# A minibinder for a DUF6869 domain-containing protein

The target is a DUF6869 domain-containing protein from the PVC group.

Target sequence: MENANQIKKVSTLVDAWFAGEHTMFDSCTEEPEIAWQAILEISQRDLTDEQRALLAGGPLETLLSWHGGSFIDRVVDEAKRSPRFRHLLGGVWRQDMPEEIWERIIKLRKDVW

Starting binder sequence: MSRRRKYRRIENLAEALAELYERYGPLEEKKEGSPNSPRIERRLRIVGIEIDRLTYRIEELIEELEEA

Computed backbone of the complex, before any changes:
Amino acid sequence: MENANQIKKVSTLVDAWFAGEHTMFDSCTEEPEIAWQAILEISQRDLTDEQRALLAGGPLETLLSWHGGSFIDRVVDEAKRSPRFRHLLGGVWRQDMPEEIWERIIKLRKDVW
Amino acid sequence: MSRRRKYRRIENLAEALAELYERYGPLEEKKEGSPNSPRIERRLRIVGIEIDRLTYRIEELIEELEEA
């Protein structure tokens, strides 16, 4: 469910991330639904290799480390629908993820980079 | 943002930063043993950028608390 307030928060967070601002970690930990939508939007943009690596190893990895149980089903669904998103998972490292979450991620990804 | 929320943000950032530093050293050792590994070099670069971003964010929040 989206509303105008959430749409604006997502748009603001996406713009901030491309501008190099430092608030994405805050959202990944404290407002994970907003961060998830921002990660999805960013993943569809025309990214440099550096930006893609940062998205995977920063926000996406953080979201999965802190809230993996809440998002793993959605991550699986998006990876099946989007080859670009599936490729993004190749840049995610396990950190402290529970085994169940990590096993689902490594089953999805084909190219570890 | 309230003072309480700023302190919680700093705590979360500090925890994440400590974990990033714990990962940085072993990656540097792996790089020295495998000098032609683009994957390890990319990971080091990303971990370094995240360390810088989280450090900057902590400094911002501390500055805001001191100005209050």

All structures and binding effects described here are computed, and none has been measured.

## Contacts along the two binder helices

The first design combines R9G and R42H, and the predicted effect is a large reduction in binding against the parent sequence (the best design so far, initially the starting binder). In the parent, Arg9 on helix 1 forms a salt bridge with target Asp26 and lies against Glu30. Arg42 on helix 2 rests on target Ala53 and Trp113 and hydrogen-bonds to the Trp113 backbone. Glycine tends to loosen helices and histidine has less reach, so either could explain why the variant has no reliable docked structure.

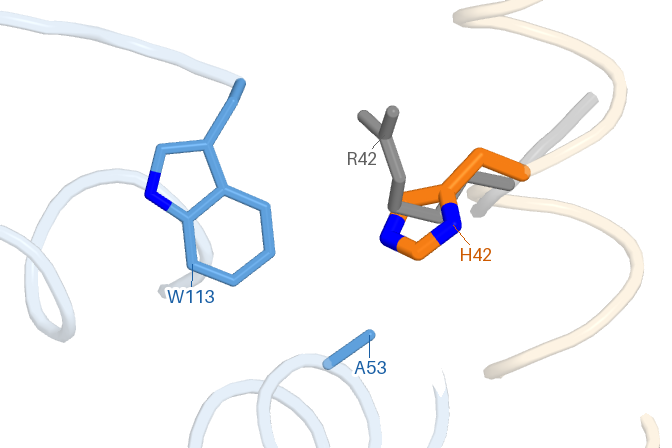
R42H beside target Ala53 and Trp113, overlaid on the parent's pose, with the old side chain gray, the new one orange and target residues blue. Each close-up shows one of several predicted models, with close polar atoms joined by dashes; the discussion ignores those that don't recur across predictions.

If L13M and R45L were made, binding would probably be compromised. Methionine keeps Leu13's contact with target Phe25, but leucine cannot replace Arg45's salt bridge to target Glu50. The lost charge pair is the more visible explanation, although the mutations are not separated.

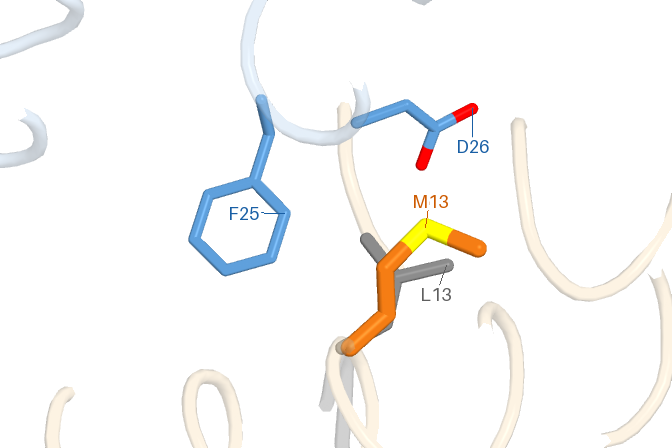
L13M with target Phe25 and Asp26.

With R8E and I46L, predicted binding is sharply down. The parent's Arg8 only grazes target Glu30, but glutamate there would bring like charges together. Binder Ile46 fits against target Ala53, Leu54 and Gly57, where leucine's different branching may fit poorly. The model cannot place this variant with confidence, and either mutation could be responsible.

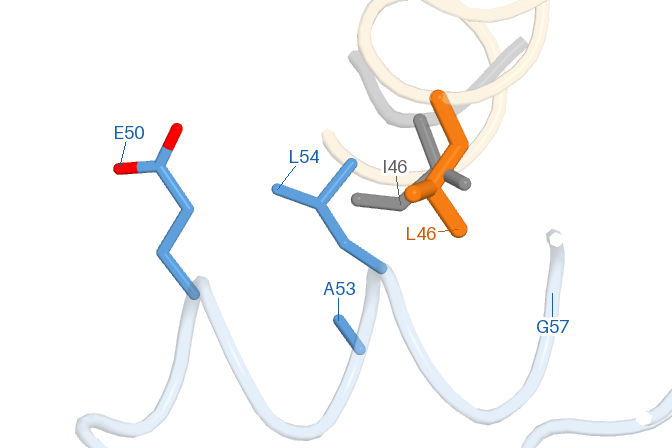
I46L with target Glu50, Ala53, Leu54 and Gly57.

For R43L, the predicted direction is steeply downward. Binder Arg43 pairs with target Glu61 while lying against Trp93. Leucine is shorter and uncharged, and no dependable binding mode remains, suggesting that greasiness alone is not enough here.

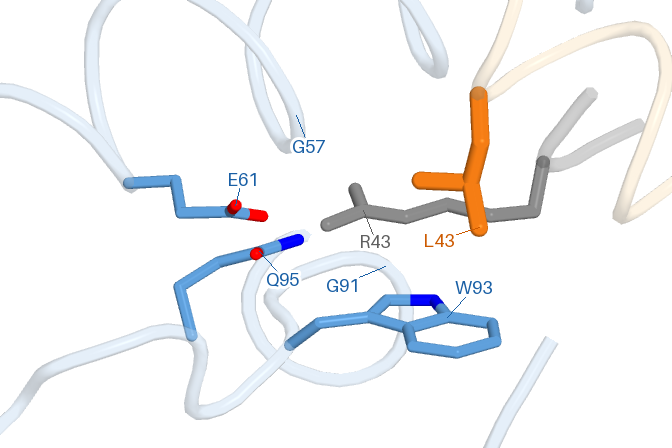
R43L with target Gly57, Glu61, Gly91, Trp93 and Gln95.

Introduce R42K and R45K, and you get a large predicted decline. The parent's arginines engage target Trp113 and Glu50, respectively, and with lysines the docking becomes uncertain. Charge is conserved, so at least one site probably needs arginine's reach or its flat, hydrogen-bonding guanidinium group. None of the mutations so far is kept.

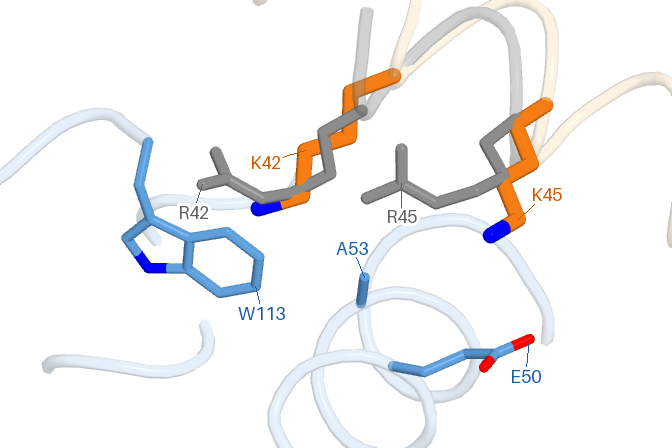
R42K and R45K with target Glu50, Ala53 and Trp113.

## Helix 1 and the Gln95–Asp96 loop

The computed effect of E19S is an improvement. Binder Glu19 sits near the similarly charged target Asp96, whereas the small, neutral serine just brushes Gln95 and Asp96. Relief of repulsion is the likely reason. Further along the helix, Arg8, Asn12 and Glu15 gain packing against target Glu30, Phe25 and Trp66, respectively. E19S joins the parent sequence.

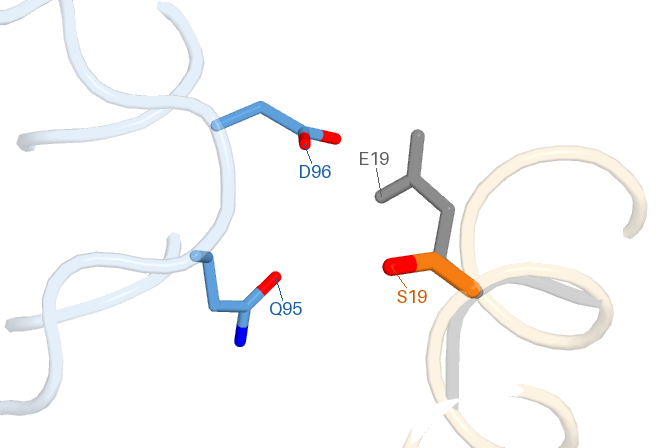
E19S with target Gln95 and Asp96.

Adding E15N and L20Y would probably improve binding again. Asn15 gives up the contact with target Trp66, but Tyr20 hydrogen-bonds to target Gln95, where leucine had no lasting contact. Binder Ser19 also gains a hydrogen bond to Asp96. These bonds may explain the benefit, as may removing a negative charge near an acidic surface. Both mutations are carried forward, and neither can be credited alone.

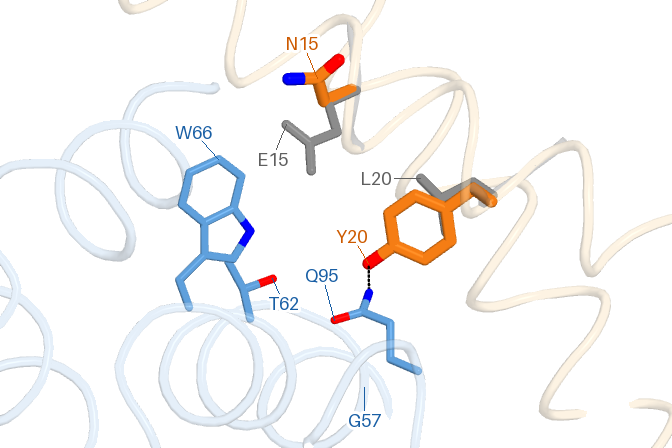
L20Y and E15N with target Gly57, Thr62, Trp66 and Gln95.

## Helix 2 near Gly58 and His22

E50K on the binder sends predicted binding far below the parent's. The original glutamate lies against target Gly58. Lysine keeps that contact and adds packing on Phe25, a salt bridge to Glu61, and hydrogen bonds to Thr62 and the Gly57 backbone. However, the binder shifts, Arg8 loses its hold on target Glu30, and Arg9 loses packing on Asp26. Attractive local contacts may come at the expense of the overall fit, so Glu50 stays.

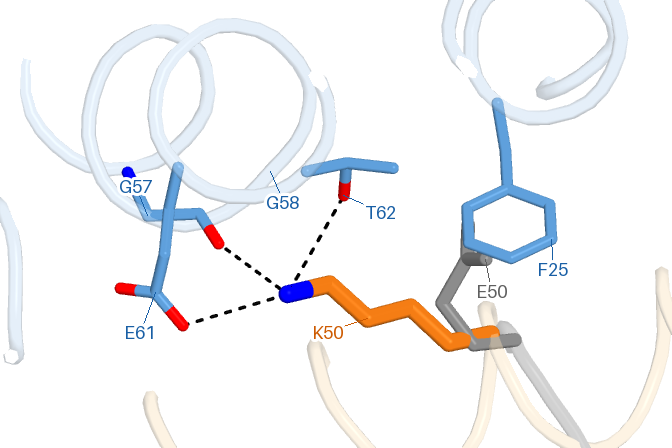
E50K with target Phe25, Gly57, Gly58, Glu61 and Thr62, with the parent binder overlaid on the new pose.

For E50D with R57E, the prediction points strongly downward. Aspartate shortens the side chain that reaches target Gly58. Binder Arg57 lies against target His22 and pairs with Asp26, so glutamate would turn attraction into repulsion. That is a plausible cause, but the variant's placement is too uncertain to tell, and both are dropped.

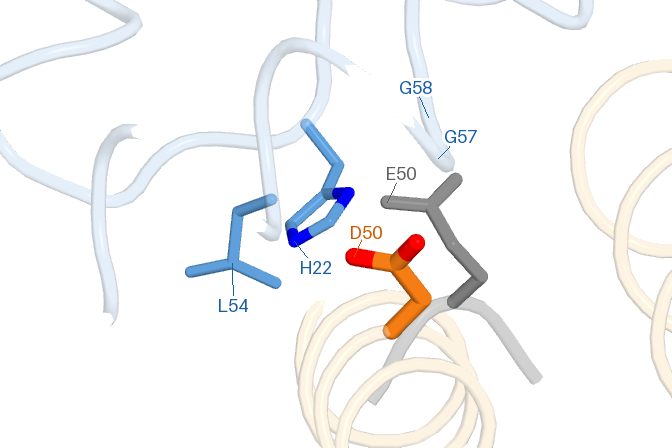
E50D with target His22, Leu54, Gly57 and Gly58.

Introduce R53A, and expected binding falls a long way. The alanine still touches target His22, as Arg53 does, but binder Arg57 loses its packing on that ring. Arg8 and Asn12 also lose packing on target Glu30 and Phe25, although Arg9 gains some on Glu30. The long side chain may help seat the whole binder, and it is retained.

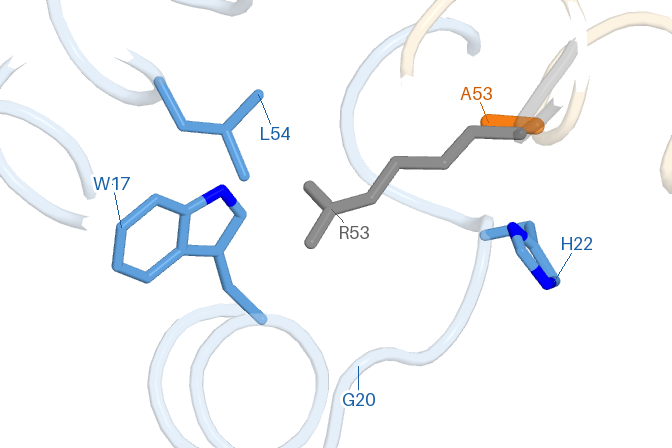
R53A with target Trp17, Gly20, His22 and Leu54.

Judged against the parent, Y56H causes a large predicted reduction and is also discarded. Both rings contact target His22, so the local contacts do not explain it. The visible losses are distant: Arg8's packing on target Glu30, Asn12's on Phe25, and Tyr20's hydrogen bond to Gln95.

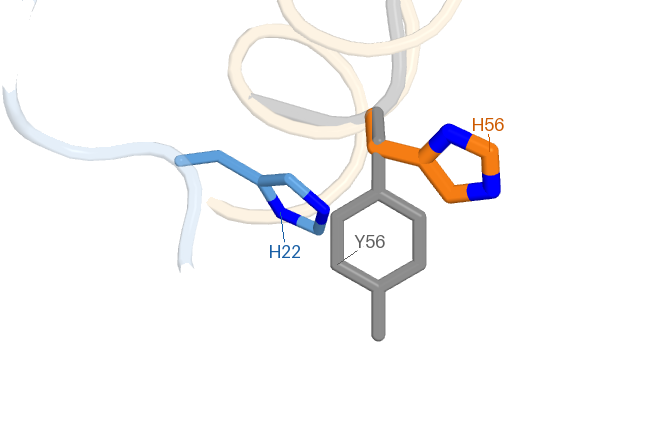
Y56H with target His22.

## Around Trp93, Gln95 and Trp113

If L27I and R43P were made, binding would probably be severely compromised. Binder Leu27 and Arg43 both rest on target Trp93, and the variant finds no convincing pose. Proline removes the salt bridge to target Glu61 and can disrupt helix 2. Given the R43L result, losing Arg43 may be explanation enough, leaving isoleucine's effect unknown.

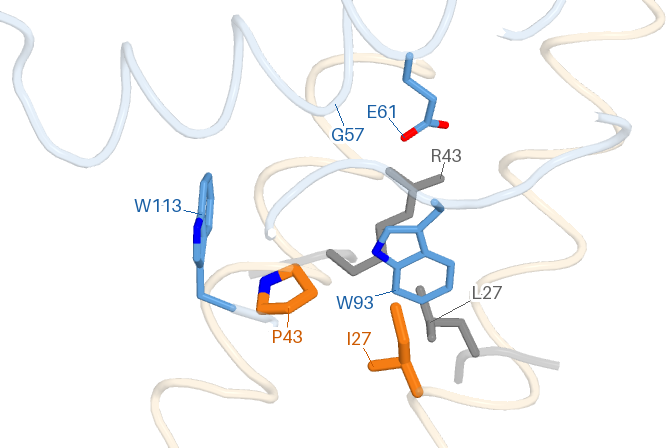
R43P and L27I with target Gly57, Glu61, Trp93 and Trp113.

With R39A, predicted binding is far down. Binder Arg39 spreads across target Trp93, Val112 and Trp113, despite the like charge of nearby Arg109. Alanine would ease that repulsion but cannot cover the patch, and the complex is no longer modelled reliably. The packing appears to outweigh the electrostatic cost.

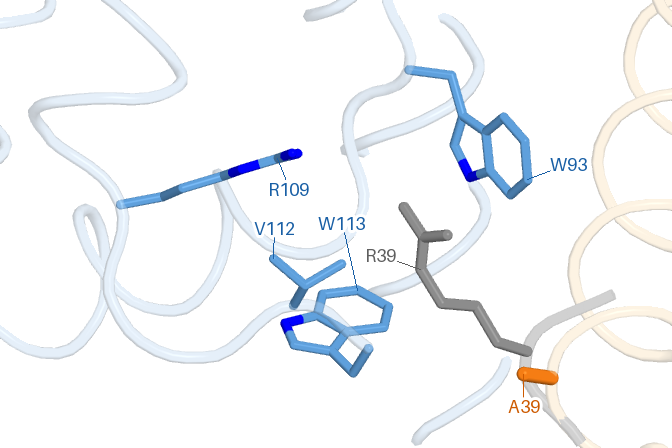
R39A with target Trp93, Arg109, Val112 and Trp113, overlaid on the parent's pose.

For R23L, the prediction shows essentially no movement. Binder Arg23 now lies against target Gln95 and pairs with Asp96, while leucine makes no persistent contact. This salt bridge seems dispensable, perhaps because Ser19 and Tyr20 already engage the loop. With no gain, the parent keeps Arg23.

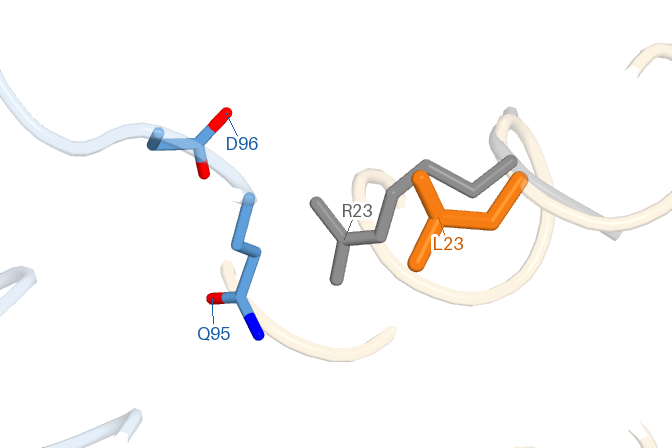
R23L with target Gln95 and Asp96.

Introduce R9F and R39M, and the result is a steep predicted decline. Phe9 lies against target Asp26 and Glu30 but cannot form arginine's salt bridge. Met39 keeps only Trp113 from the patch Arg39 covers. Binder Arg43 loses its pairing with target Glu61, which Arg23 picks up, and Tyr20 loses its bond to Gln95. Reduced coverage at position 39 would fit the R39A result, though Phe9 may contribute.

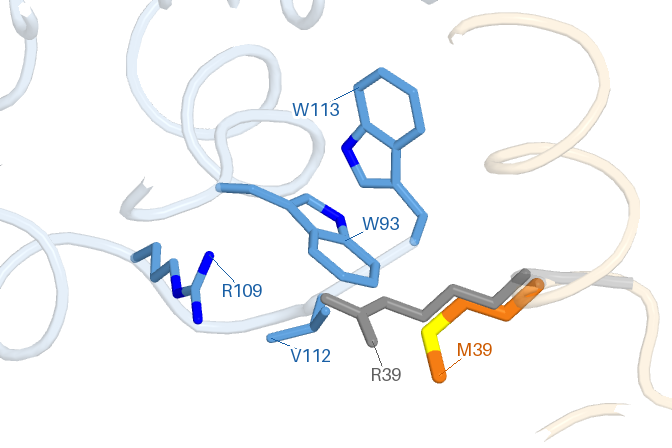
R39M with target Trp93, Arg109, Val112 and Trp113.

The predicted effect of N12I with R39K is a large reduction. Binder Asn12 touches target Phe25 and Trp66 and hydrogen-bonds to Glu30, which isoleucine's side chain cannot do. Lys39 keeps the charge near target Arg109 but lacks arginine's flat face for the tryptophans. Either could account for the uncertain docking. The parent is unchanged by any design in this section.

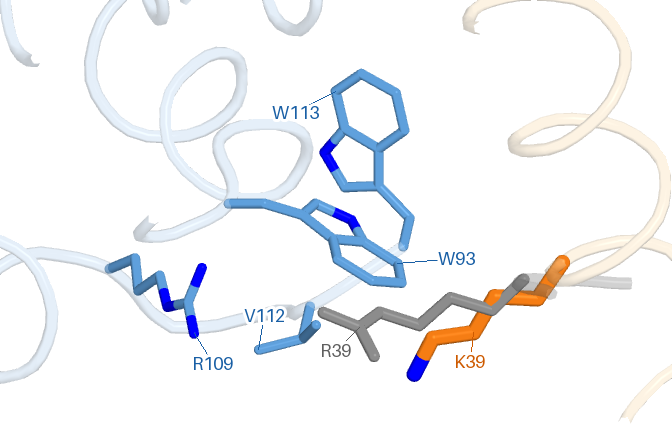
R39K with target Trp93, Arg109, Val112 and Trp113.

## The helix bearing Phe25, Asp26 and Glu30

If R9L and L54A were made, binding would probably be improved. Leu9 gives up the salt bridge to target Asp26 but packs against both Asp26 and Glu30. Shrinking binder Leu54 removes its contact with target Phe25, leaving a glancing touch on His22. Meanwhile, binder Arg5 reaches target Glu31 and Asn12 hydrogen-bonds to Thr29, although Tyr20's bond to Gln95 and Tyr56's contact with His22 disappear. The smaller side chains may let helix 1 settle more favorably, but their contributions are not isolated. Both are kept.

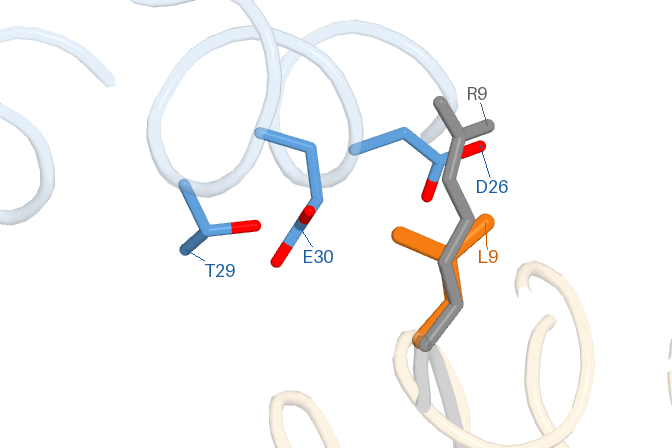
R9L with target Asp26, Thr29 and Glu30.

## The interface as a whole

This last design is the best overall. It carries R9L, E15N, E19S, L20Y and L54A, has a confidently modelled interface, and is predicted to bind far better than the starting binder.

Final binder sequence: MSRRRKYRLIENLANALASYYERYGPLEEKKEGSPNSPRIERRLRIVGIEIDRATYRIEELIEELEEA

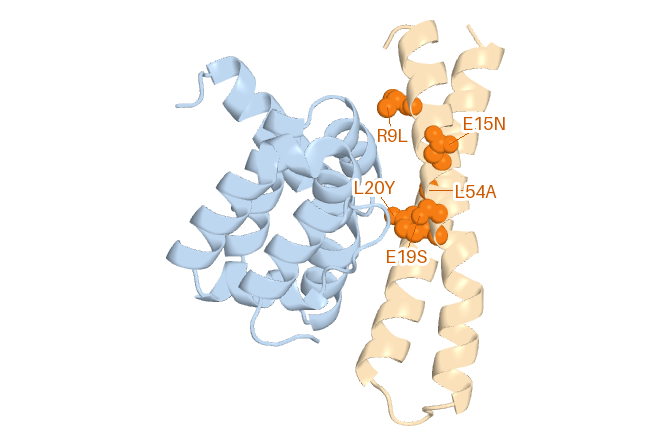
The final complex, with the target pale blue, the binder pale orange and side chains that differ from the start as orange spheres.

On helix 2, the predictions favor long arginine side chains: Arg39 across target Trp93, Val112 and Trp113, Arg43 between Trp93 and Glu61, and Arg53 against His22. Binder Glu50 and Tyr56 are also preferred over the replacements tried. Evidence from paired mutations, which is less direct, supports keeping Arg42 at target Trp113, Arg45 at Glu50, Arg57 at Asp26, and Ile46 against Ala53, Leu54 and Gly57.

On helix 1, they favor a small, neutral polar residue at position 19 beside target Asp96, Asn15 together with Tyr20, and Leu9 together with Ala54 on the other helix. In the final model, Leu13 and Ala16 cover target Phe25, Asn12 bonds to Thr29 and Glu30, and Arg5 and Arg8 pair with Glu31 and Glu30. Position 23 tolerates losing its charge.

The predictions argue against placing acids beside the target's acids, trimming the arginines that cover its aromatic rings, assuming that lysine can stand in for arginine, and adding local contacts that displace the rest of the binder.